# Designing a nanobody against a putative pterin-4-alpha-carbinolamine dehydratase

The target is a putative pterin-4-alpha-carbinolamine dehydratase: MMAEREPTCSDAEVEAALAALPGWYLQDGWIRRVFTTDGWPTTLMLVNAIGYVAEAAYHHPDLSVTWGRVIVKLRTHSAGGLTPKDFELARRLEEVVLWRPAGPGLTGTPNAFVRGGDPR

The starting binder is a nanobody, numbered sequentially along its chain: QVQLQESGGGLVQPGGSLRLSCAASGSITSDSTGGWYRQAPGKQREPVAISFGGGLIGYAEPVKGRFTISRDNAQNKVYLQMNSLKPEDTAVYYCWLRPDPDAPVSWGQGTQVTVSS

The two are predicted to dock like this:
């Protein structure tokens, strides 16, 4: 018997993992996240930041990119569905992309920059 | 097939704490995924917390910062520590376990948690 591809998450696992990732949603077998930006230069910076994290993790999303918007789409192609890797990368992207300084030292950007967007 | 038994539920005042325990009849290993769901009266069952085999842990938004999932693989147990309990946490809490990636999910019978003054 030939080993099957990596097992996918059950419905219960997917539902539970998404409950931990507000803003991420399931559509057509992919988990997805919309990020909005204040314009094309920020959008390109965001795409590069996502690309950097994805390459470091060696797990890569599909991206839909428009002037002020990036939709991140994740699944594990080799498994034919969703695996824990998809949720792990999703959480890391949230941490990196939406990180903002909280203390008195770094003051953060005055620009709208990158924000979480509406699903779809 | 793994059998699961929850315990630790009960009546508690708002702001109180409870620790739920889930005993599994079979081995829990580093490949096992476990979690907790809950069902309030008249509502659909909803996820509470998940502990993936690789160590990824997730919490539903309403319980983040208040609930902690943990497990003791040597004792074949999964736990849910519930702090700062609110009346809206009142529900039957179900443990679930997928012992390995090729196994089906198993569910416990549930334990009642009631948060009321």
């Amino acid at each position: 018997m030939m080993a099957e591809r990596e097992p996918t998450c059950s419905d219960a696992e997917v539902e539970a993992a998404l409950a931990a990732l507000p803003g991420w949603y399931l559509q057509d077998g992919w988990i997805r996240r919309v990020f909005t930006t204040d314009g094309w230069p920020t959008t390109l910076m965001l795409v590069n930041a996502i690309g950097y994290v994805a390459e470091a993790a060696y797990h890569h999303p599909d991206l839909s990119v428009t002037w002020g918007r990036v939709i991140v789409k994740l699944r594990t192609h080799s498994a034919g569905g969703l695996t824990p890797k998809d949720f792990e990368l999703a959480r890391r992207l949230e941490e990196v992309v939406l990180w903002r300084p909280a203390g008195p030292g770094l003051t953060g950007t005055p620009n709208a920059f990158v924000r979480g967007g509406d699903p779809r | 097939q793994v059998q699961l038994q929850e315990s630790g539920g009960g009546l508690v005042q708002p702001g109180g704490s409870l620790r739920l325990s889930c005993a599994a009849s079979g081995s829990i290993t580093s490949d096992s995924t476990g979690g907790w769901y809950r069902q309030a009266p008249g509502k659909q069952r909803e996820p509470v917390a998940i502990s993936f085999g690789g160590g990824l842990i997730g919490y539903a938004e309403p319980v983040k910062g208040r609930f902690t999932i943990s497990r003791d693989n040597a004792q074949n147990k999964v736990y849910l520590q519930m702090n700062s309990l609110k009346p809206e946490d009142t529900a039957v809490y179900y443990c679930w376990l997928r012992p390995d990636p090729d196994a089906p999910v198993s569910w416990g019978q549930g334990t009642q948690v009631t948060v009321s003054s």

Every structure and every effect on binding described here is computed rather than measured.

## CDR2 and the residues around target E13

Is complex formation favoured or disfavoured by the binder mutations I57E and R98K? Strongly disfavoured, the prediction says. In the parent, meaning the best design so far, I57 in the CDR2 loop makes a backbone hydrogen bond to target R91. R98 in CDR3 forms a salt bridge with target E13 and a hydrogen bond to the backbone of target T8. The mutant cannot be placed reliably on the target, and the two mutations' effects cannot be separated here.

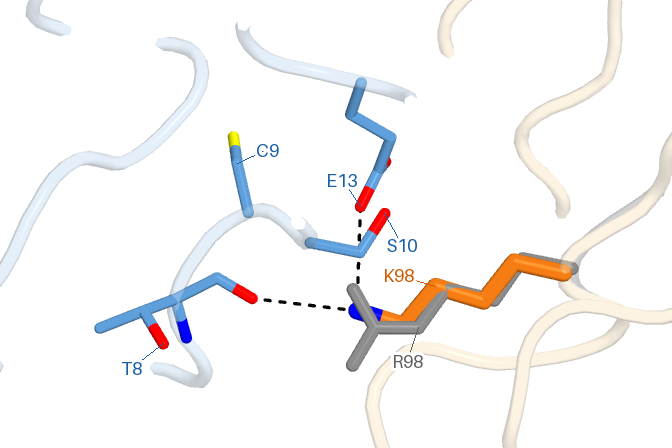
R98K beside target T8 and E13, with the old side chain gray, the new one orange and target residues blue. Throughout, dashed lines are the polar contacts of just the one model drawn; the description keeps to bonds found in a majority of the models.

Is Y59W worth making? Probably not; binding is predicted to fall sharply. Y59 in CDR2 only grazes target A19 and A20, and the mutant has no dependable bound structure. Such light contacts do not explain the loss, though the larger tryptophan ring may be hard to accommodate.

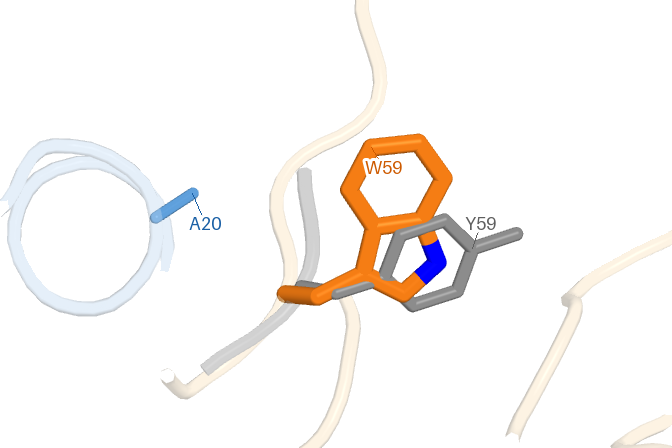
Y59W laid onto the parent's pose, near target A20.

Would F52W make a stronger or a weaker candidate? A much weaker one, by prediction. F52 in CDR2 nestles against target C9, E13, A17 and P84, where two helices and a loop meet. With tryptophan, no convincing complex emerges. Both side chains are aromatic, so the likely difficulty is the size or shape of the double ring.

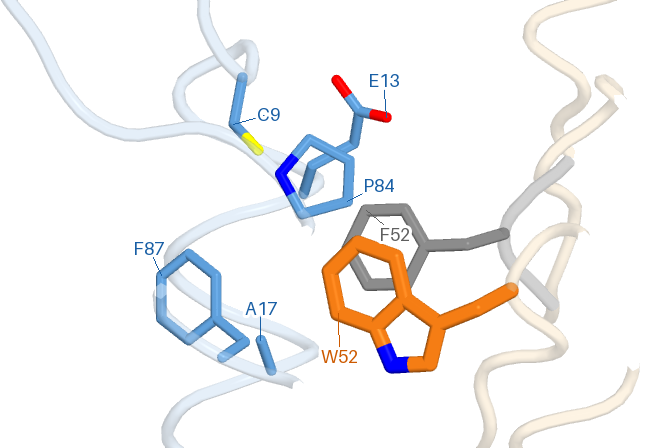
F52W among target C9, E13, A17 and P84.

Is G58I beneficial, detrimental or neutral? It is predicted to be highly detrimental. G58 in CDR2 makes only faint contact with target A20, and the mutant's placement is uncertain. Isoleucine branches right beside the backbone, which may crowd a spot where glycine has only a hydrogen.

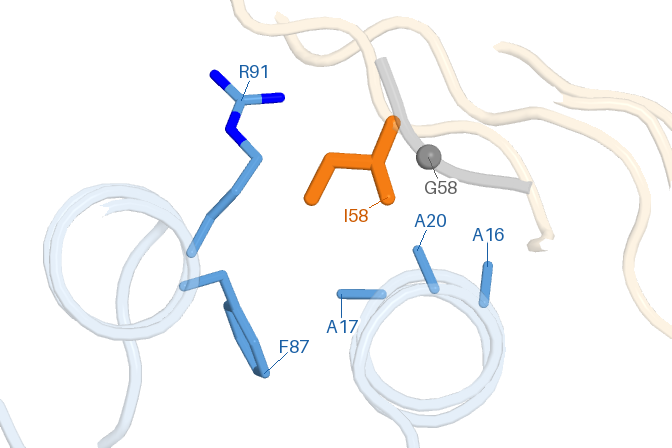
G58I near target A17, A20 and R91.

Do T33Y and W96E together favour or disfavour the complex? They heavily disfavour it in the model. T33 in CDR1 and W96 in CDR3 both rest against target E13, and T33 also hydrogen bonds to it. The new contacts cannot be established. A glutamate at 96 could repel target E13, a tyrosine at 33 could crowd it, or both.

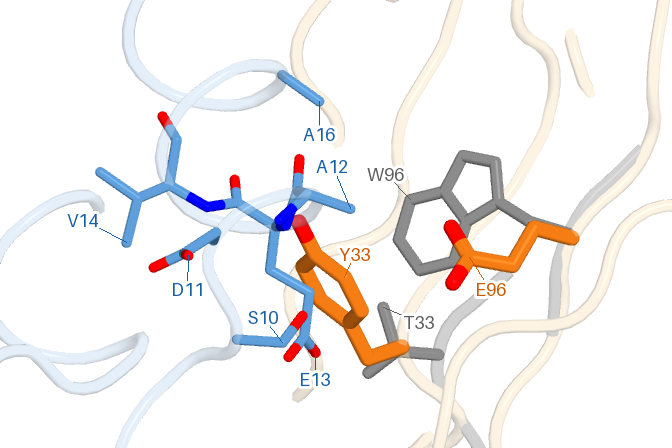
T33Y and W96E laid onto the parent's pose, near target A12, E13 and A16.

Is it worth combining I50V with L56E? Probably not; a drop in binding is expected. Both lie in CDR2, where I50 leans on target E13 and A16, and L56 on target F87 and E88. The mutant has no trustworthy bound position. Valine may leave a gap, while glutamate would bring a negative charge close to target E88.

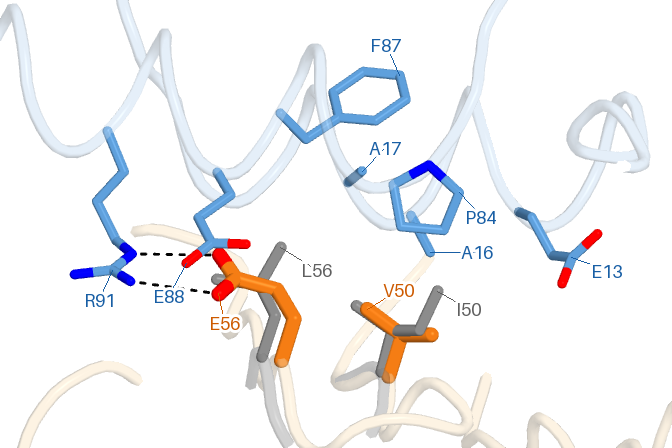
L56E and I50V with target E13, A16, F87 and E88.

Would the mutant carrying Y59R and R98L bind more strongly or more weakly? Far more weakly, according to the prediction. Its binding geometry is unresolved, but leucine cannot reproduce the side-chain bonds of R98 to target E13 and T8. Replacing Y59, which brushes target A19 and A20, with a charged residue may also contribute.

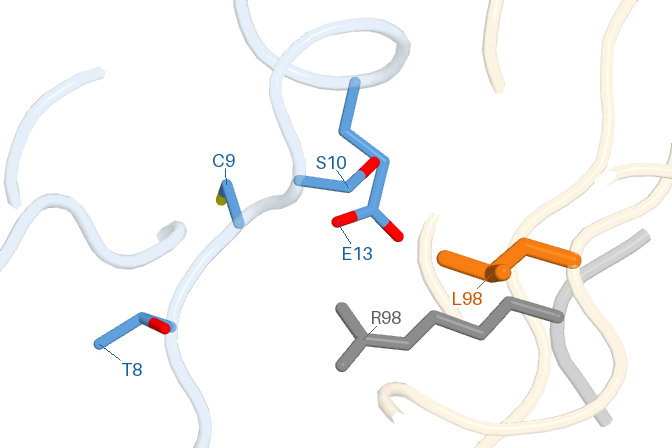
R98L near target T8, C9, S10 and E13.

Does the pair T33I and W96A count as beneficial, detrimental or neutral? Detrimental, with a large computed loss and no reliable complex. Isoleucine lacks the hydroxyl that T33 offers target E13, and alanine removes the broad ring that W96 lays against the same glutamate. Either loss could matter.

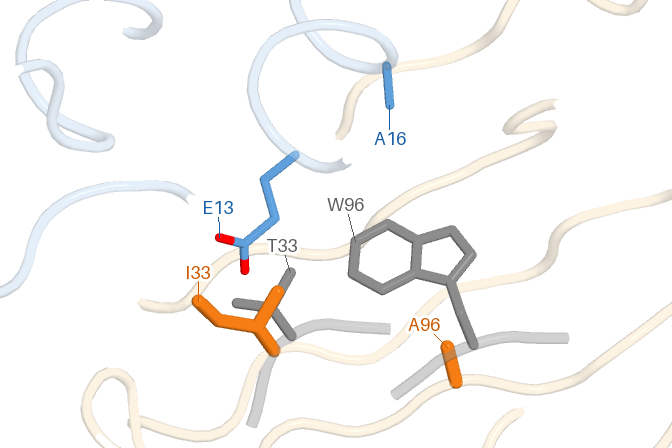
T33I and W96A beside target E13 and A16.

## CDR3 and the target's N-terminal stretch

Is complex formation favoured or disfavoured by D102Y with V105I? Favoured, the prediction says. In CDR3, D102 scarcely reaches target P7, whereas Y102 lies against both P7 and A3 of the target. V105 skims target S10, and I105 extends that light touch to target A12 and E13. Aromatic rings often sit well on proline, a plausible source of the gain, although this mutant alone cannot assign the credit. Both mutations are carried forward in the new parent.

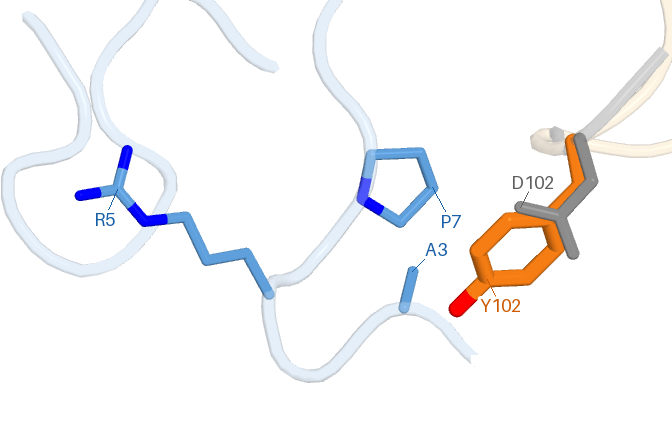
D102Y near target A3, R5 and P7.

Are R98V and Y102A worth adding to this parent? Probably not; predicted binding falls steeply, and the mutant cannot be positioned with confidence. Valine lacks the charged group that links R98 to target E13 and T8, and alanine lacks the ring that covers target A3 and P7. Both of these holds are probably weakened.

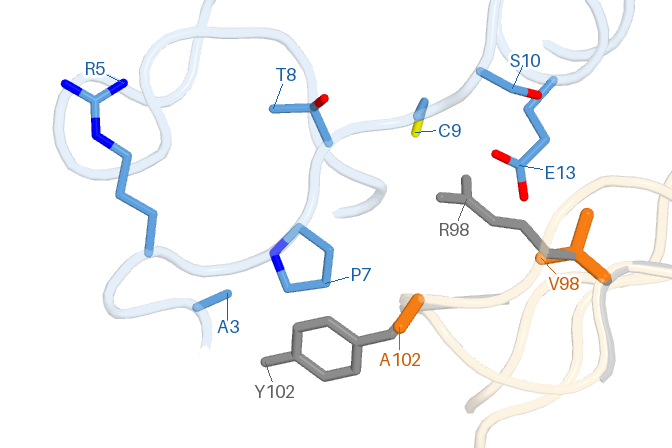
R98V and Y102A laid onto the parent's pose, near target A3, P7, T8 and E13.

Would T33F with R98Y give a stronger or a weaker candidate? A far weaker one in the model, with no settled binding arrangement. In the parent, T33 rests on target E13 while R98 pairs with its charge. Two aromatic rings may crowd that glutamate while leaving it without its positive partner.

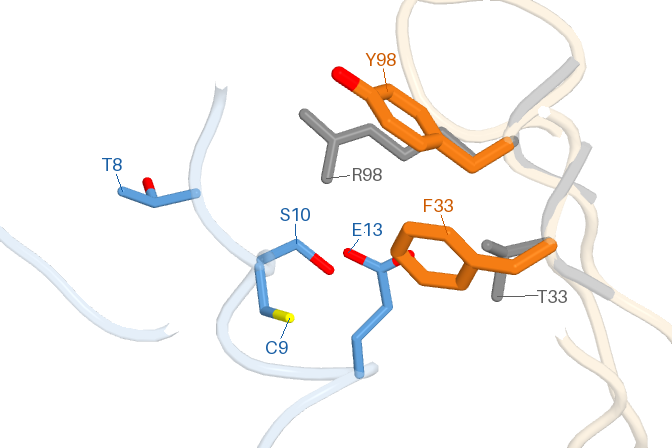
R98Y and T33F laid onto the parent's pose, near target T8 and E13.

Is Y102I alone beneficial, detrimental or neutral? Detrimental, and by a wide predicted margin. Y102 lies against target A3 and P7, but I102 keeps only a glancing contact with that proline. Being hydrophobic seems insufficient here; the reach or flat face of the ring probably matters.

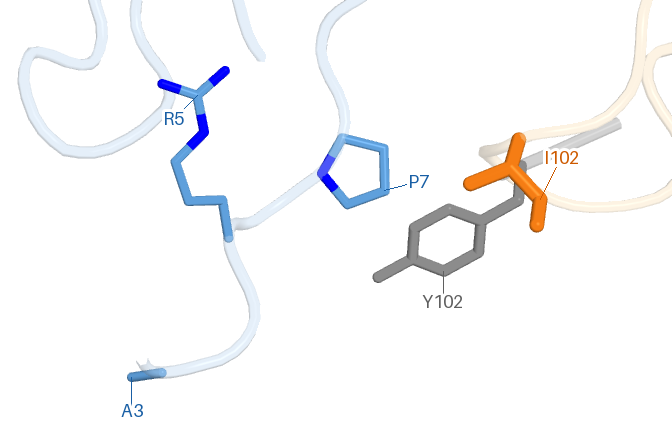
Y102I near target A3, R5 and P7.

Do T33V and I105M favour or disfavour binding? They are predicted to disfavour it greatly. Unlike T33, V33 hardly meets target E13, while M105 sits more closely on target A12 than I105 does. Elsewhere, binder Y37, F52 and R98 gain packing against target A16, F87 and E13 respectively, but binder I50 loses its packing with target E13, and F52 with target C9. The interface appears to shift, and the new contacts evidently do not make up for what is disturbed.

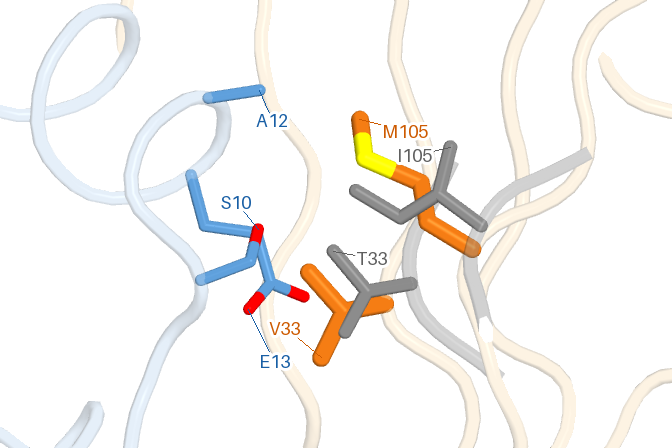
I105M and T33V with target S10, A12 and E13.

## CDR2 and the target's helices

Is G58L worth making? Probably, yes; a gain in binding is predicted. Where glycine only brushes target A20, leucine fits against target A17, A20 and R91, spanning two helices. Its neighbours engage too: binder L56 meets target P84, binder A60 meets target A19, and binder E61 forms a backbone-to-backbone hydrogen bond with that same alanine. Leucine branches one carbon farther out than isoleucine, which may explain the contrast with G58I, although the parents also differ. G58L joins the parent.

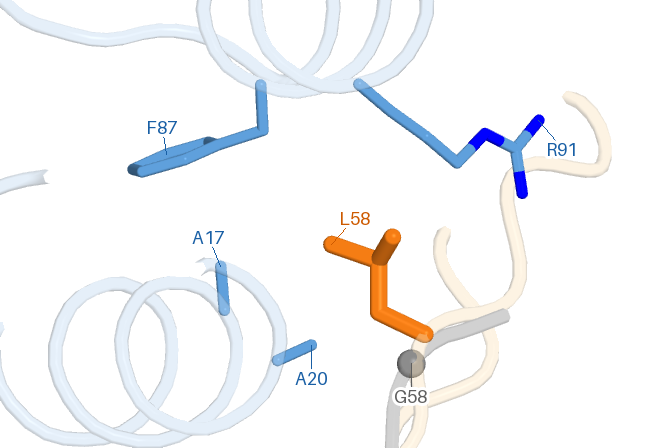
G58L among target A17, A20, F87 and R91.

Would F52I with P101F be a stronger or a weaker candidate? Much weaker, the model suggests, and its bound position is uncertain. F52I removes the ring seated against target C9, E13, A17 and P84. P101F replaces a CDR3 proline that touches target P7 and may help shape its own loop. Either could be responsible.

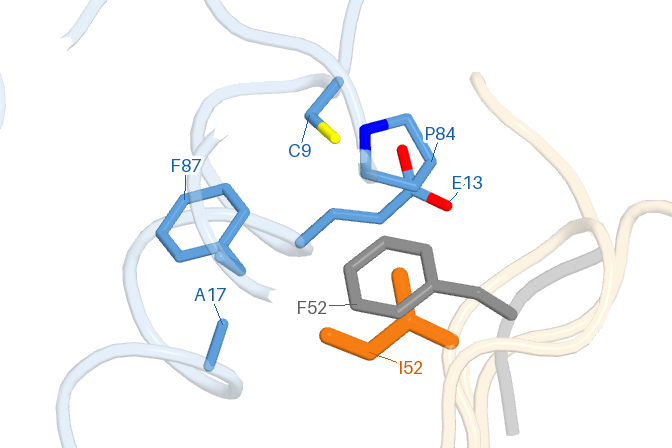
F52I among target C9, E13, A17 and P84.

Are L56A and Y59V together beneficial, detrimental or neutral? Severely detrimental to predicted binding. L56 covers target P84, F87 and E88, while A56 retains only the last. V59 grazes target A20 but no longer A19. Binder I57 also loses its backbone hydrogen bond to target R91. New packing of binder F52 on target F87, and binder L58 on target L21, does not compensate. The contacts point towards position 56, without isolating it.

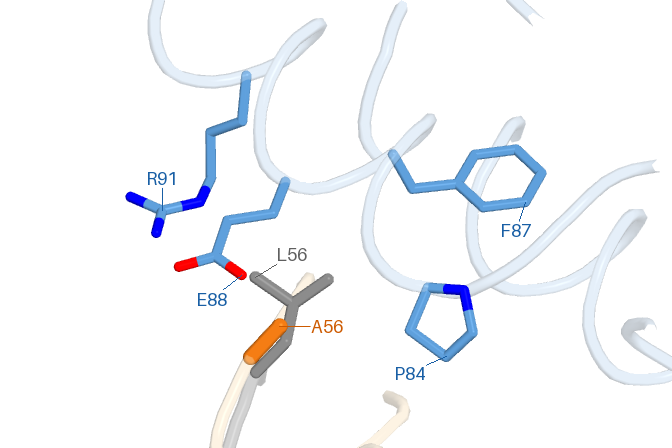
L56A beside target P84, F87, E88 and R91.

## CDR3 beside target T8 to E13

Is the complex favoured or disfavoured by R98L on its own? Strongly disfavoured, as computed. L98 still rests against target E13, but the salt bridge and the hydrogen bond to target T8 are gone. The binder's framework loosens too: Y37 loses its hydrogen bond to the backbone of target A12, and both Y37 and P47 lose packing against target E15. Nonpolar contact appears a poor substitute for charge pairing.

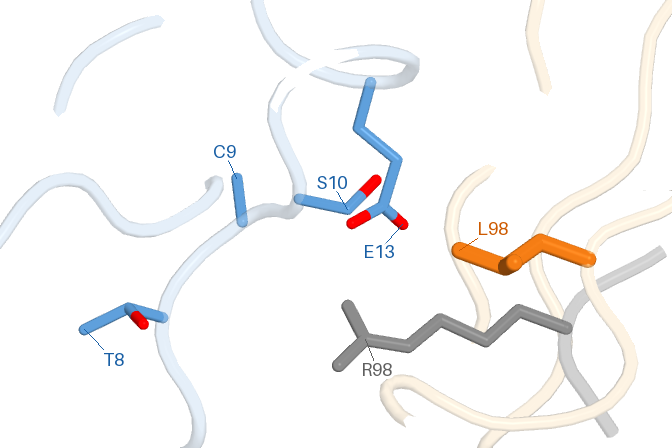
R98L beside target T8 and E13.

Is it worth restoring the original valine with I105V? Not for binding; little change is expected. I105 lightly touches target S10 and A12, and V105 only the serine. This suggests that D102Y supplies most of the gain from the earlier pair. The parent keeps I105.

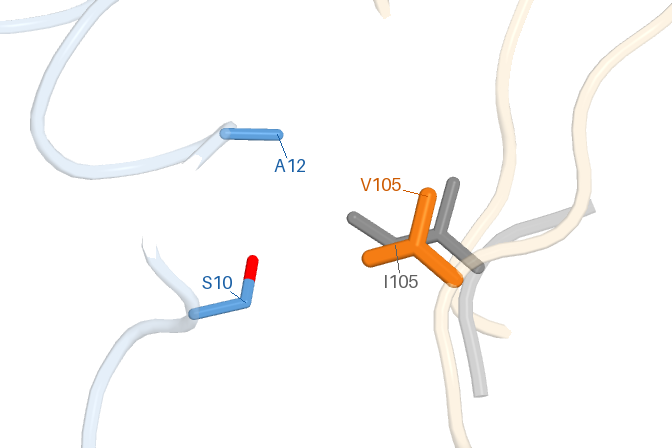
I105V near target S10 and A12.

Would R98K alone make a stronger or a weaker candidate? Neither; it is predicted to be about equivalent. Lysine gives up the hydrogen bond to target T8 but keeps the salt bridge with target E13, so positive charge seems to be the main requirement. That casts suspicion on I57E in the first mutant, although the parent there is different. R98 stays.

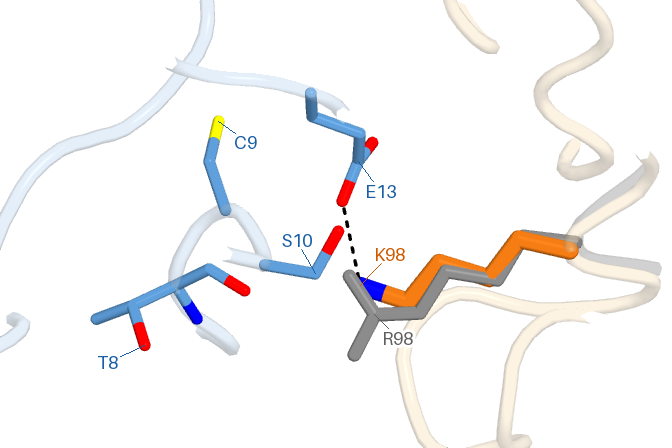
R98K beside target T8 and E13.

## The whole interface

The best design carries G58L, D102Y and V105I, and is predicted to bind far better than the starting nanobody: QVQLQESGGGLVQPGGSLRLSCAASGSITSDSTGGWYRQAPGKQREPVAISFGGGLILYAEPVKGRFTISRDNAQNKVYLQMNSLKPEDTAVYYCWLRPDPYAPISWGQGTQVTVSS

Its interface is modelled with confidence. In this complex, binder Y102 retains its packing against target P7, though not A3, and binder K64 rests on target A20 and hydrogen bonds to its backbone.

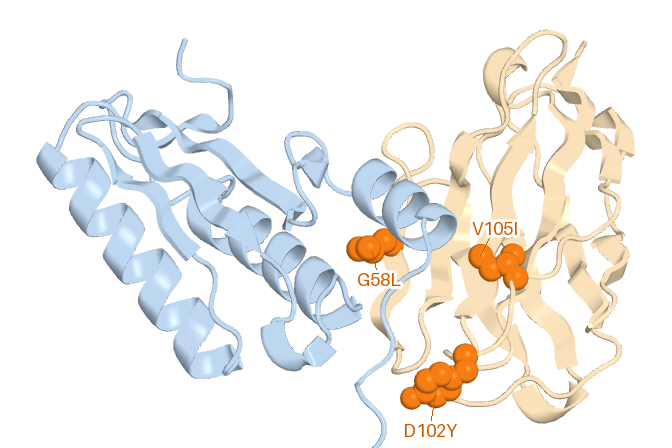
The whole final complex, with the target pale blue, the binder pale orange and the side chains that differ from the start as orange spheres.

The predictions favour a binder that meets target E13 with a positive charge at position 98, either arginine or lysine. They support keeping T33, I50 and W96 around that glutamate, though these are changed only in double mutants. Against the target's helices, they favour phenylalanine at 52, leucine at 58 and probably leucine at 56, with the backbone bond from I57 to target R91 intact. Against target P7, they favour tyrosine at 102, while position 105 accepts valine or isoleucine.

The binder changes they discourage are an uncharged residue at 98, tryptophan at 52 or 59, and isoleucine at 58 or 102. Less certainly, they also argue against glutamate at 56, 57 or 96.